Shaping a nanobody against a peroxiredoxin

The starting design is a 112-residue nanobody (VHH) whose CDR loops rest against helices and the C-terminal tail of its target, a thioredoxin-dependent peroxiredoxin from Panheteroptera. All structures and outcomes here are computed, not measured, and each design is judged at its predicted interface.

Target sequence: MSIAAFHFIGCSGRAGLLMKFILPISKEASDKLHHVTKRAPHWKATAIVNGHVTKLDMNDYKGRYVVLFFYAHNFSKVDASEINRLSDRIADFRTVHTEIVACSTDSHLSHLTWAKKSRGEGGVSGVKIPLIADPTHIIARDYGVYLPEKGHCLRAHFVIDRRGVLRHVAINDPLIGRGTDELLRIVKALQFSDQVEEPLVADWTPDP

Starting nanobody: EVQLVESGGGLVQAGGSLRLSCVASGIKIDRGPVAWYRQPPGNERDWVATIFVKEEFYADSVKGRFTVSRDNAKNTLYLQMNSLEPEDTATYYCWDLDRKIWGQGTLVTVSS

Modelled complex:
């Protein structure tokens, strides 16, 4: 009886058949990725806004694009440079009805101190974007960007559309600060794509 | 060679209407975000409205009173301003976000 050889051949043929059955599952996930891949995890947080402590809720941003911008920790040179650049450019984002919200696992008291510290001393004084606090790590874990061995977030950001759907994710090496122009380009490309069904080529801009 | 030219400003009484135009030359303003800003006397420029393809965005202070539009054939951005208030007094500017180009401005004065 060649049951062992038949099982070998059958397993080999069944392995190929299993790959075909896995394809329908991949096709279903691929169909979801063509339009909208995932809803962004909901968040509520204590925040520093224009030097004041307040509470923010993700639901308050419905109808606007939001960039949820994770950074490693307050008082870091790379993180301060990113936050200060985004703050300086926030008018460009708001011109296209887009908000930026920065998040770290630091406490809101640490955020408040950082927001009062001058830029020459490593601060972000005058910051025009909200700094939300995630000291419980719930937001960072829900977004999959928490580094438990380090106790802080990856250098990552998420572009969330007007309906709360994740449209873009980027993660940088911790030593490499993120570029503001590319983030704005992505936001504009997504908004253009929402309105005009045409392929958007590499390095796409609205007015090439 | 490349410029944005605003027109249509003037003196109007409170409650009145004006229509501003911004004509682009040397570039097309049919796809990218183009915006109206205003600078009240002695103040910084404030965002007023944006059109990006067909979507329109408005500052809260003008929502329901102002309408932004664009005529691609004429390469012209418009701002229809209704129910004008003295607080709307400002120099109004056209802004091409992608190219970082401002127009020269057109003065709107709303009297009581």
């Amino acid at each position: 009886m060649s049951i062992a050889a038949f099982h070998f051949i059958g397993c080999s043929g069944r392995a190929g058949l299993l790959m075909k059955f896995i394809l329908p599952i991949s096709k279903e996930a691929s169909d979801k990725l063509h339009h909208v891949t995932k809803r962004a995890p909901h968040w509520k947080a204590t925040a520093i806004v224009n030097g004041h402590v307040t509470k923010l809720d993700m639901n308050d941003y419905k109808g606007r694009y939001v960039v949820l911008f994770f950074y490693a920790h307050n008082f870091s040179k790379v993180d301060a440079s990113e936050i200060n650049r985004l703050s300086d450019r926030i008018a460009d984002f708001r011109t296209v009805h887009t908000e930026i919200v920065a998040c770290s696992t630091d406490s809101h008291l640490s955020h408040l101190t950082w927001a009062k510290k001058s830029r020459g001393e490593g601060g972000v004084s005058g910051v025009k974007i909200p700094l939300i606090a995630d000291p419980t790590h719930i937001i960072a874990r829900d977004y999959g960007v928490y580094l438990p061995e380090k106790g802080h977030c990856l250098r990552a950001h998420f572009v969330i559309d007007r309906r709360g759907v994740l449209r873009h994710v980027a993660i940088n090496d911790p030593l490499i600060g993120r570029g503001t122009d590319e983030l704005l380009r992505i936001v504009k490309a997504l908004q253009f794509s929402d309105q005009v069904e045409e392929p958007l080529v590499a390095d796409w801009t609205p007015d090439p | 060679e490349v410029q944005l030219v605003e027109s249509g400003g003037g003196l109007v009484q409170a409650g009145g209407s004006l229509r501003l135009s911004c004509v682009a030359s040397g570039i097309k303003i049919d796809r990218g975000p183009v915006a109206w800003y205003r600078q009240p006397p002695g103040n910084e420029r404030d965002w007023v409205a944006t059109i990006f393809v067909k979507e329109e965005f408005y500052a809260d202070s003008v929502k329901g009173r102002f309408t932004v539009s664009r005529d691609n054939a004429k390469n012209t951005l418009y701002l229809q301003m209704n129910s004008l208030e003295p607080e709307d007094t400002a120099t109004y500017y056209c802004w091409d976000l992608d190219r970082k180009i401002w127009g020269q401005g057109t003065l709107v004065t709303v009297s009581s």

Residues are numbered sequentially along each chain, not by an antibody scheme. The binder's CDR2 lies along the target helix bearing K188, Q191, F192 and Q195, and reaches over to target T95 and R162. CDR1 meets target V96, F192 and the tail, while CDR3 spans target D92, K188 and D207. Every edit is in the binder, and each mutant is compared with the parent, the best design so far.

1. Q: What do T50P and F52V, both in CDR2, do together? A: The mutant ranks far worse, with no reliable pose. In the parent, T50 hydrogen-bonds to the backbone of target T95, and F52 rests on target K188, Q191 and F192. Proline has no hydroxyl and valine covers less helix than a ring does, so either edit could be responsible.

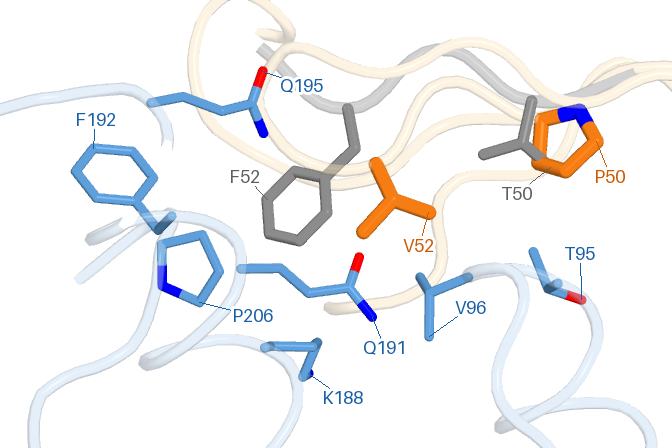
F52V and T50P laid onto the parent's pose near target T95, K188, Q191 and F192, with old side chains gray, new ones orange and target residues blue. Each close-up shows one of several predicted models, with close polar atoms joined by dashes; the text goes by what most predictions agree on, which may be fewer bonds.

2. Q: How does R31L in CDR1 fare with F57T in CDR2? A: The pair is predicted to be strongly deleterious, and the model finds no convincing placement. Leucine cannot keep R31's salt bridge to target E198, and threonine is probably too small to replace F57 against target V96, H97 and R162.

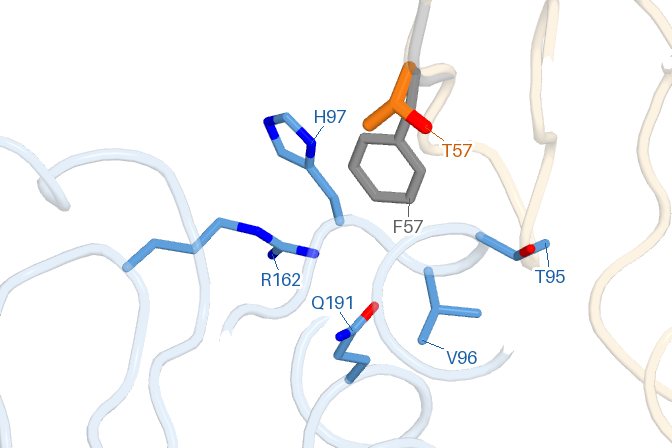
F57T laid onto the parent's pose, with target V96, H97 and R162.

3. Q: What follows from F52D in CDR2 and K100D in CDR3? A: Predicted affinity falls sharply, and the pose becomes uncertain. One aspartate puts a charge where a ring lay against target F192. The other escapes K100's like-charge pairing with target R89 but turns its salt bridge with target D92 into a likely repulsion.

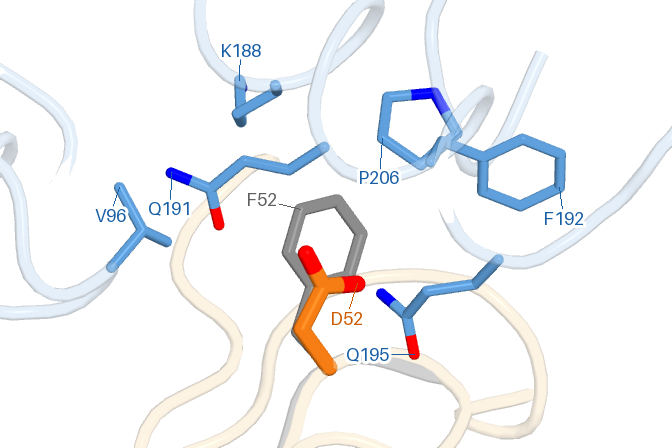
F52D laid onto the parent's pose, with target K188, Q191 and F192.

4. Q: What about R31S with F57P? A: This mutant ranks much worse and has no dependable pose. Serine is too short to reach target E198 as R31 does, while proline removes F57's aromatic surface and may distort CDR2. As in mutant 2, the two positions cannot be judged separately.

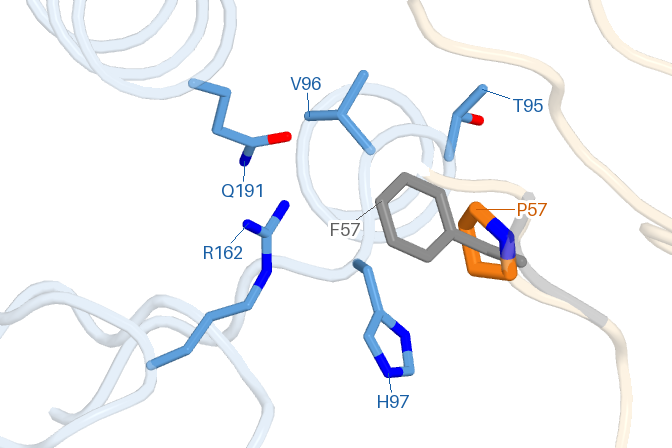
F57P laid onto the parent's pose, with target V96, H97 and R162.

5. Q: What happens with T50S and V53Y in CDR2, plus L97Y in CDR3? A: The modelled interface deteriorates badly, leaving no trustworthy pose. In the parent, V53 fits against target F192, Q195 and V196, and L97 against target D92 and T95. Tyrosine may crowd either site. Serine keeps T50's hydroxyl, but its own effect is hidden.

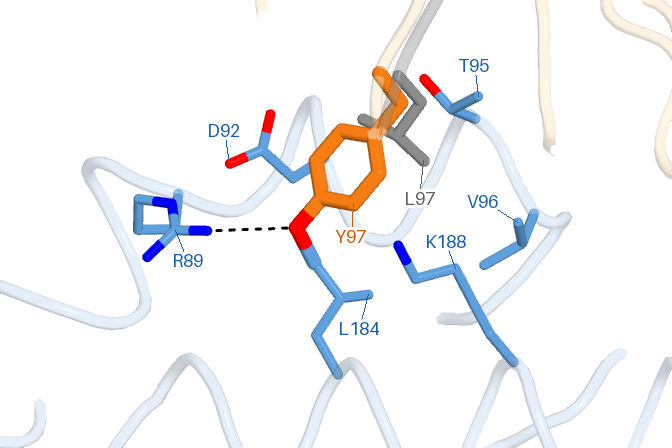
L97Y with target D92, T95, L184 and K188.

6. Q: What is the effect of D30G in CDR1 with L97H and D98E in CDR3? A: The set is predicted to be beneficial, and this mutant becomes the parent. G30 only grazes target D207, removing an acid that sat beside it. The binder's new H97 hydrogen-bonds to the backbone of target D92 and contacts target T95, L184 and K188. E98 keeps the salt bridge to target K188 without crowding D207's charge. Less repulsion and a better-filled site could both contribute.

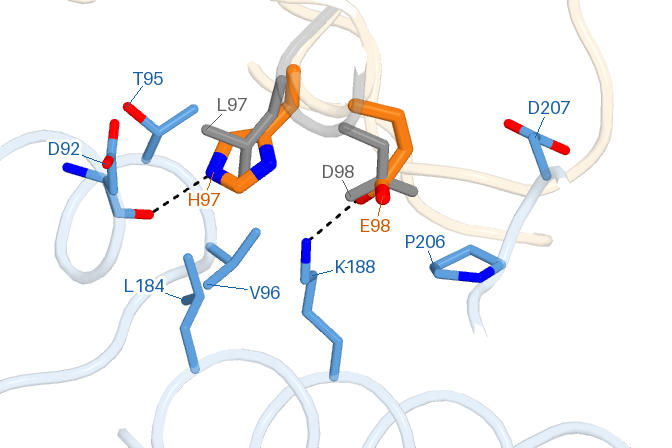
L97H and D98E with target D92, T95, L184, K188 and D207.

7. Q: What does F57W do alone in CDR2? A: Predicted affinity rises, and the edit is carried forward. The parent's F57 touches target H97 and R162, whereas W57 gives up R162 and lies against target V96, H97 and Q191. The larger ring probably spans the space between the helices better, enough to outweigh a lost hydrogen bond from binder E55 to target Q195.

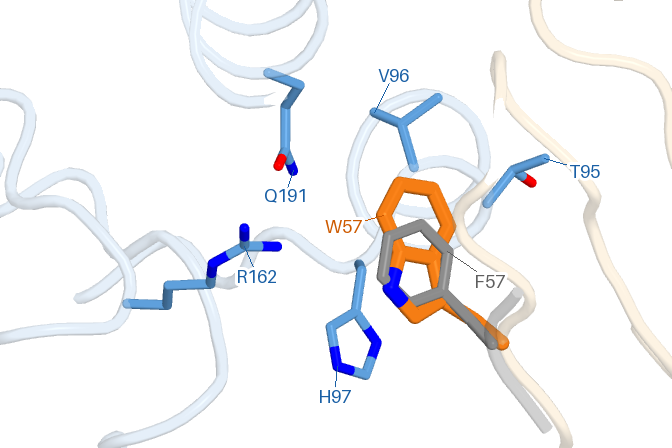
F57W with target V96, H97, R162 and Q191.

8. Q: How do E55Y in CDR2 and E98N in CDR3 compare with the parent? A: The modelled interface improves, and both edits pass into the new parent. Y55 trades a salt bridge with target R162 for hydrogen bonds to R162 and D194, and its ring lies against these and target Q191 and Q195. N98 swaps the salt bridge with target K188 for a hydrogen bond and adds another to the backbone of target D207. Neutral polar groups seem to suit these patches of mixed charge, though neither edit is tested alone.

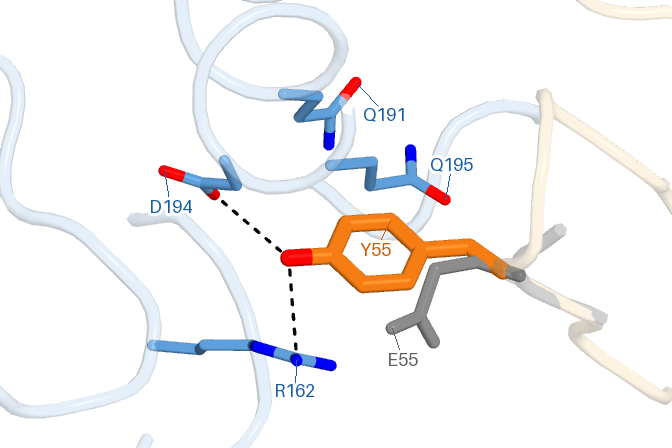
E55Y with target R162, Q191, D194 and Q195.

9. Q: What comes of K54A and Y55S in CDR2 with R99Y in CDR3? A: The mutant ranks far worse. A54 keeps its backbone hydrogen bond to target Q195, and Y99 gains bonds to the backbone of target D207 and P208. S55, however, reaches only target Q195, abandoning R162, Q191 and D194. Losing the tyrosine there is the likeliest cost.

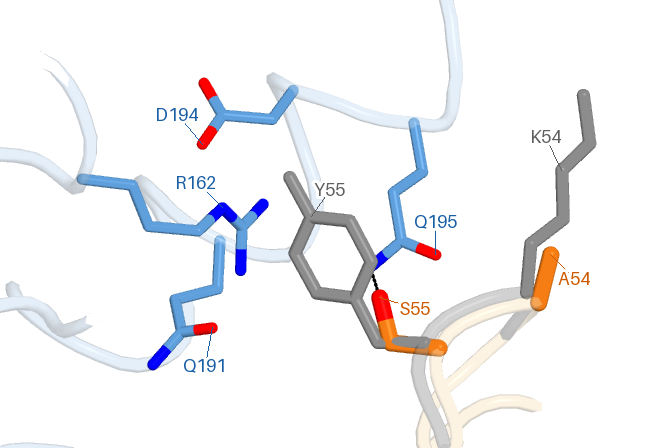
Y55S and K54A with target R162, Q191, D194 and Q195.

10. Q: What do G30F and G32L do in CDR1? A: They are predicted to be deleterious. F30 finds no lasting partner. L32 leans on target P206 and D207, but the backbone hydrogen bonds from binder positions 31 and 32 to D207 disappear, and a new salt bridge from binder R99 to D207 does not compensate. Glycine may be what lets this loop approach the tail closely.

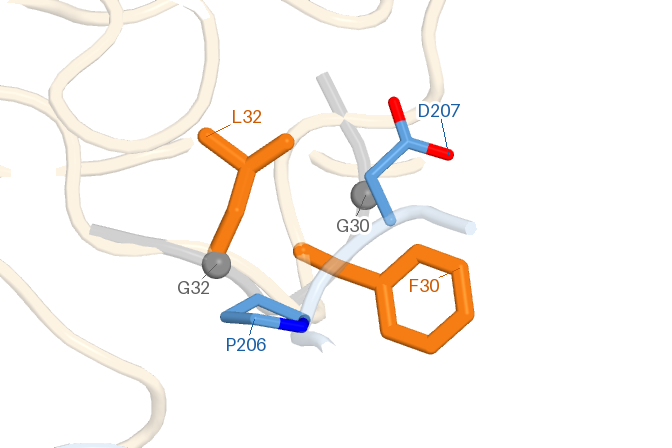
G32L and G30F with target P206 and D207.

11. Q: How does the single CDR2 edit K54I fare? A: Predicted affinity falls. I54 retains the backbone hydrogen bond to target Q195 and even adds side-chain contact with it, so the contacts do not explain this result.

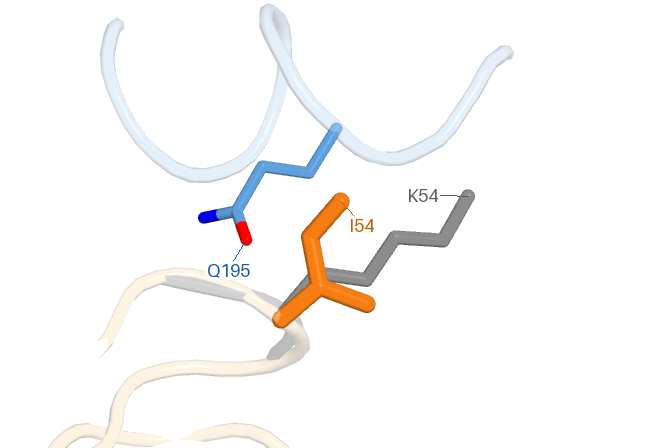
K54I with target Q195.

12. Q: What does T50V do by itself in CDR2? A: The modelled interface deteriorates sharply. Valine has threonine's shape and touches target T95, but it cannot hydrogen-bond to that residue's backbone. Binder W47 also loses T95, and binder Y55 loses target Q191 and D194. The hydroxyl therefore appears to help position the surrounding interface.

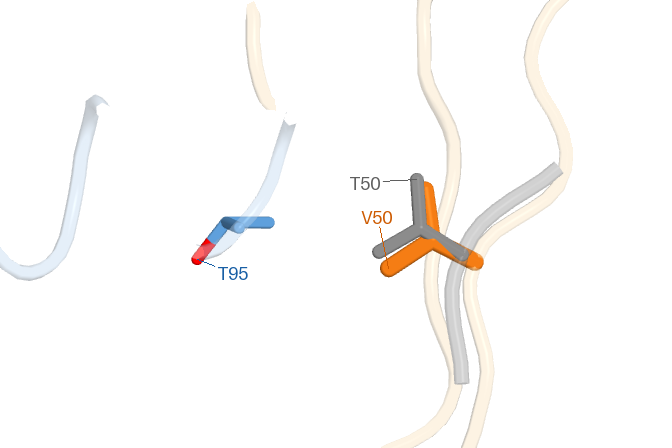
T50V with target T95.

13. Q: What results from F52W and Y55E in CDR2 with N98E in CDR3? A: This mutant ranks worse. W52 extends to target W204 and P206 but loses the backbone hydrogen bond to target Q195. The glutamates restore salt bridges to target R162 and K188, yet position 55 loses target Q191 and D194. Binder R31 also comes away from target F192 and E198, perhaps displaced by the larger ring.

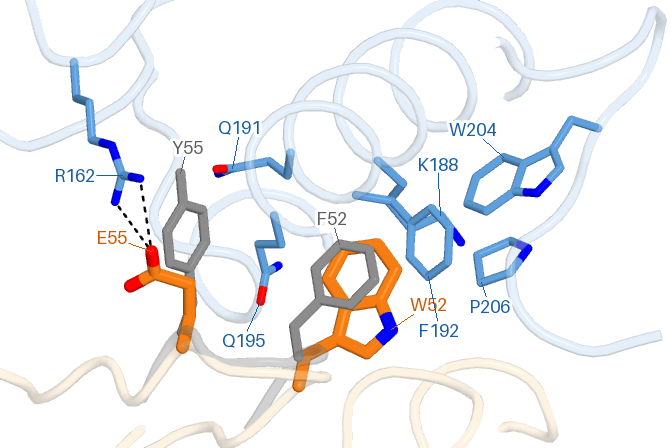
F52W and Y55E with target R162, K188, F192, Q195, W204 and P206.

14. Q: How do G30A and R31K in CDR1 combine with Y55K in CDR2? A: The combination is predicted to be highly deleterious. A30 gains a backbone hydrogen bond to target D207, but K31, though still positive, misses the salt bridge to target E198. K55 loses tyrosine's side-chain hydrogen bonds and brings a like charge near target R162. Either lysine could account for the drop.

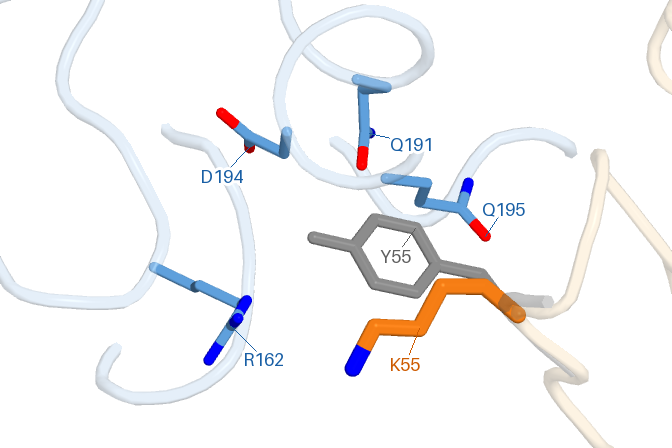
Y55K with target R162, Q191, D194 and Q195.

15. Q: What happens when CDR2 takes T50I and F52L? A: The mutant ranks much worse, and no pose can be trusted. Isoleucine, like valine, lacks the hydroxyl that bonds to target T95, and leucine offers the target helix less surface than F52 does.

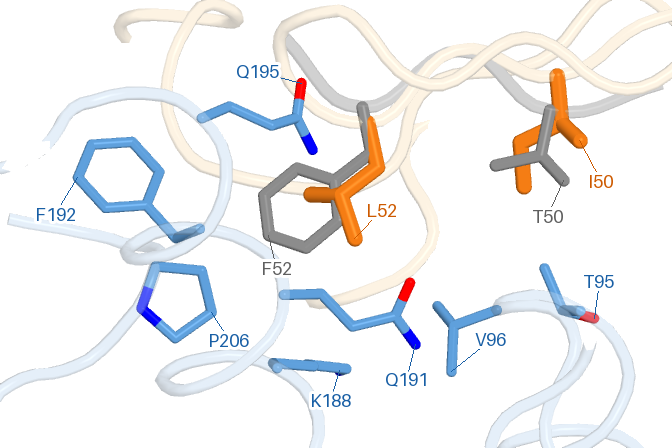
F52L and T50I with target T95, K188, Q191 and F192.

16. Q: And F52L on its own? A: Predicted affinity falls, though less steeply than with the pair. L52 keeps target Q191, F192 and Q195 but no longer reaches K188. Hydrogen bonds from binder Y55 to target D194 and from binder H97 to target K188 also go, suggesting that the ring supports its neighbours. The comparison implies that T50I adds to the harm in mutant 15.

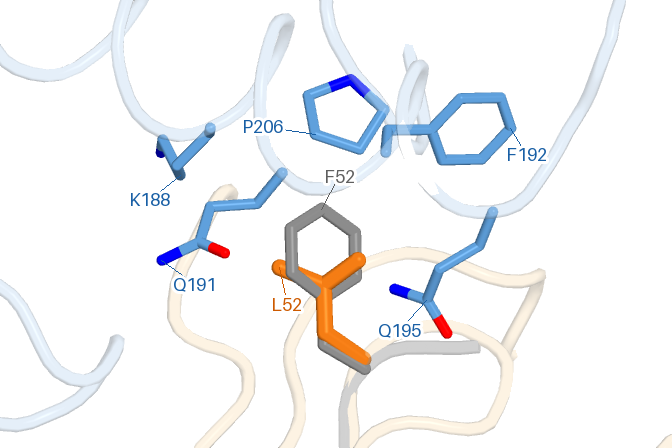
F52L with target K188, Q191, F192 and Q195.

17. Q: What do P33T in CDR1 and Y55F in CDR2 produce? A: The modelled interface deteriorates greatly, and the binder's placement becomes unreliable. The parent's P33 nestles against target V96, K188 and P206, and threonine may loosen that fit. F55 keeps the ring but not the hydroxyl for bonding to target R162 and D194. Which loss matters more is unresolved.

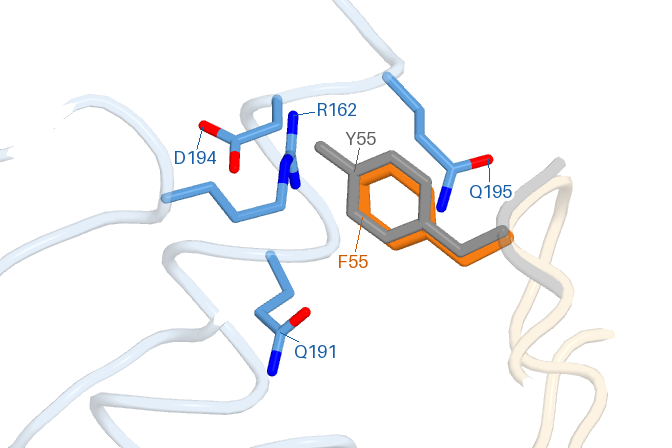
Y55F with target R162, Q191, D194 and Q195.

The best design overall is mutant 8, which carries D30G, E55Y, F57W, L97H and D98N relative to the start. It ranks far better than the starting design, and its interface is predicted with confidence.

Final nanobody: EVQLVESGGGLVQAGGSLRLSCVASGIKIGRGPVAWYRQPPGNERDWVATIFVKYEWYADSVKGRFTVSRDNAKNTLYLQMNSLEPEDTATYYCWDHNRKIWGQGTLVTVSS

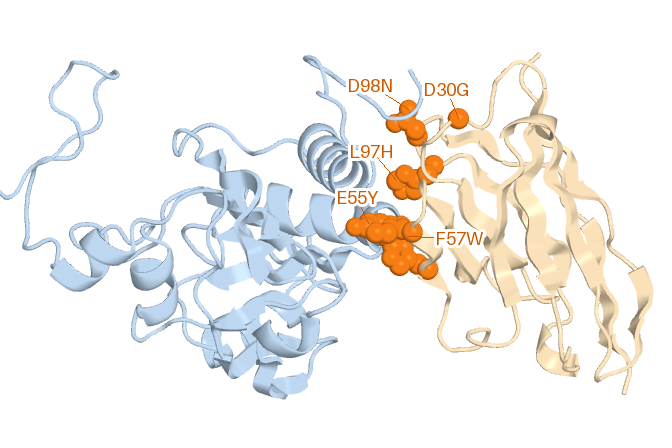
The final complex, with the target pale blue, the binder pale orange and side chains that differ from the start as orange spheres.

What does this target want from a binder? The predictions favor an aromatic CDR2 anchored by a hydroxyl. Single edits give the firmest evidence: threonine at binder position 50 for the backbone of target T95, phenylalanine at 52 against target K188, Q191 and F192, and tryptophan at 57 against target V96, H97 and Q191.

Combined edits suggest the rest: tyrosine at binder position 55 between target R162 and D194, histidine at 97 and asparagine at 98 around target K188, arginine at 31 for target E198, and a compact CDR1 with G30, G32 and P33 beside the tail. The predictions disfavor aliphatic replacements at binder positions 50 and 52 and isoleucine at 54 and, less certainly, acids near target D207 or a positive charge near target R162. Added contacts or salt bridges are not enough when the existing hydrogen bonds and ring packing are lost.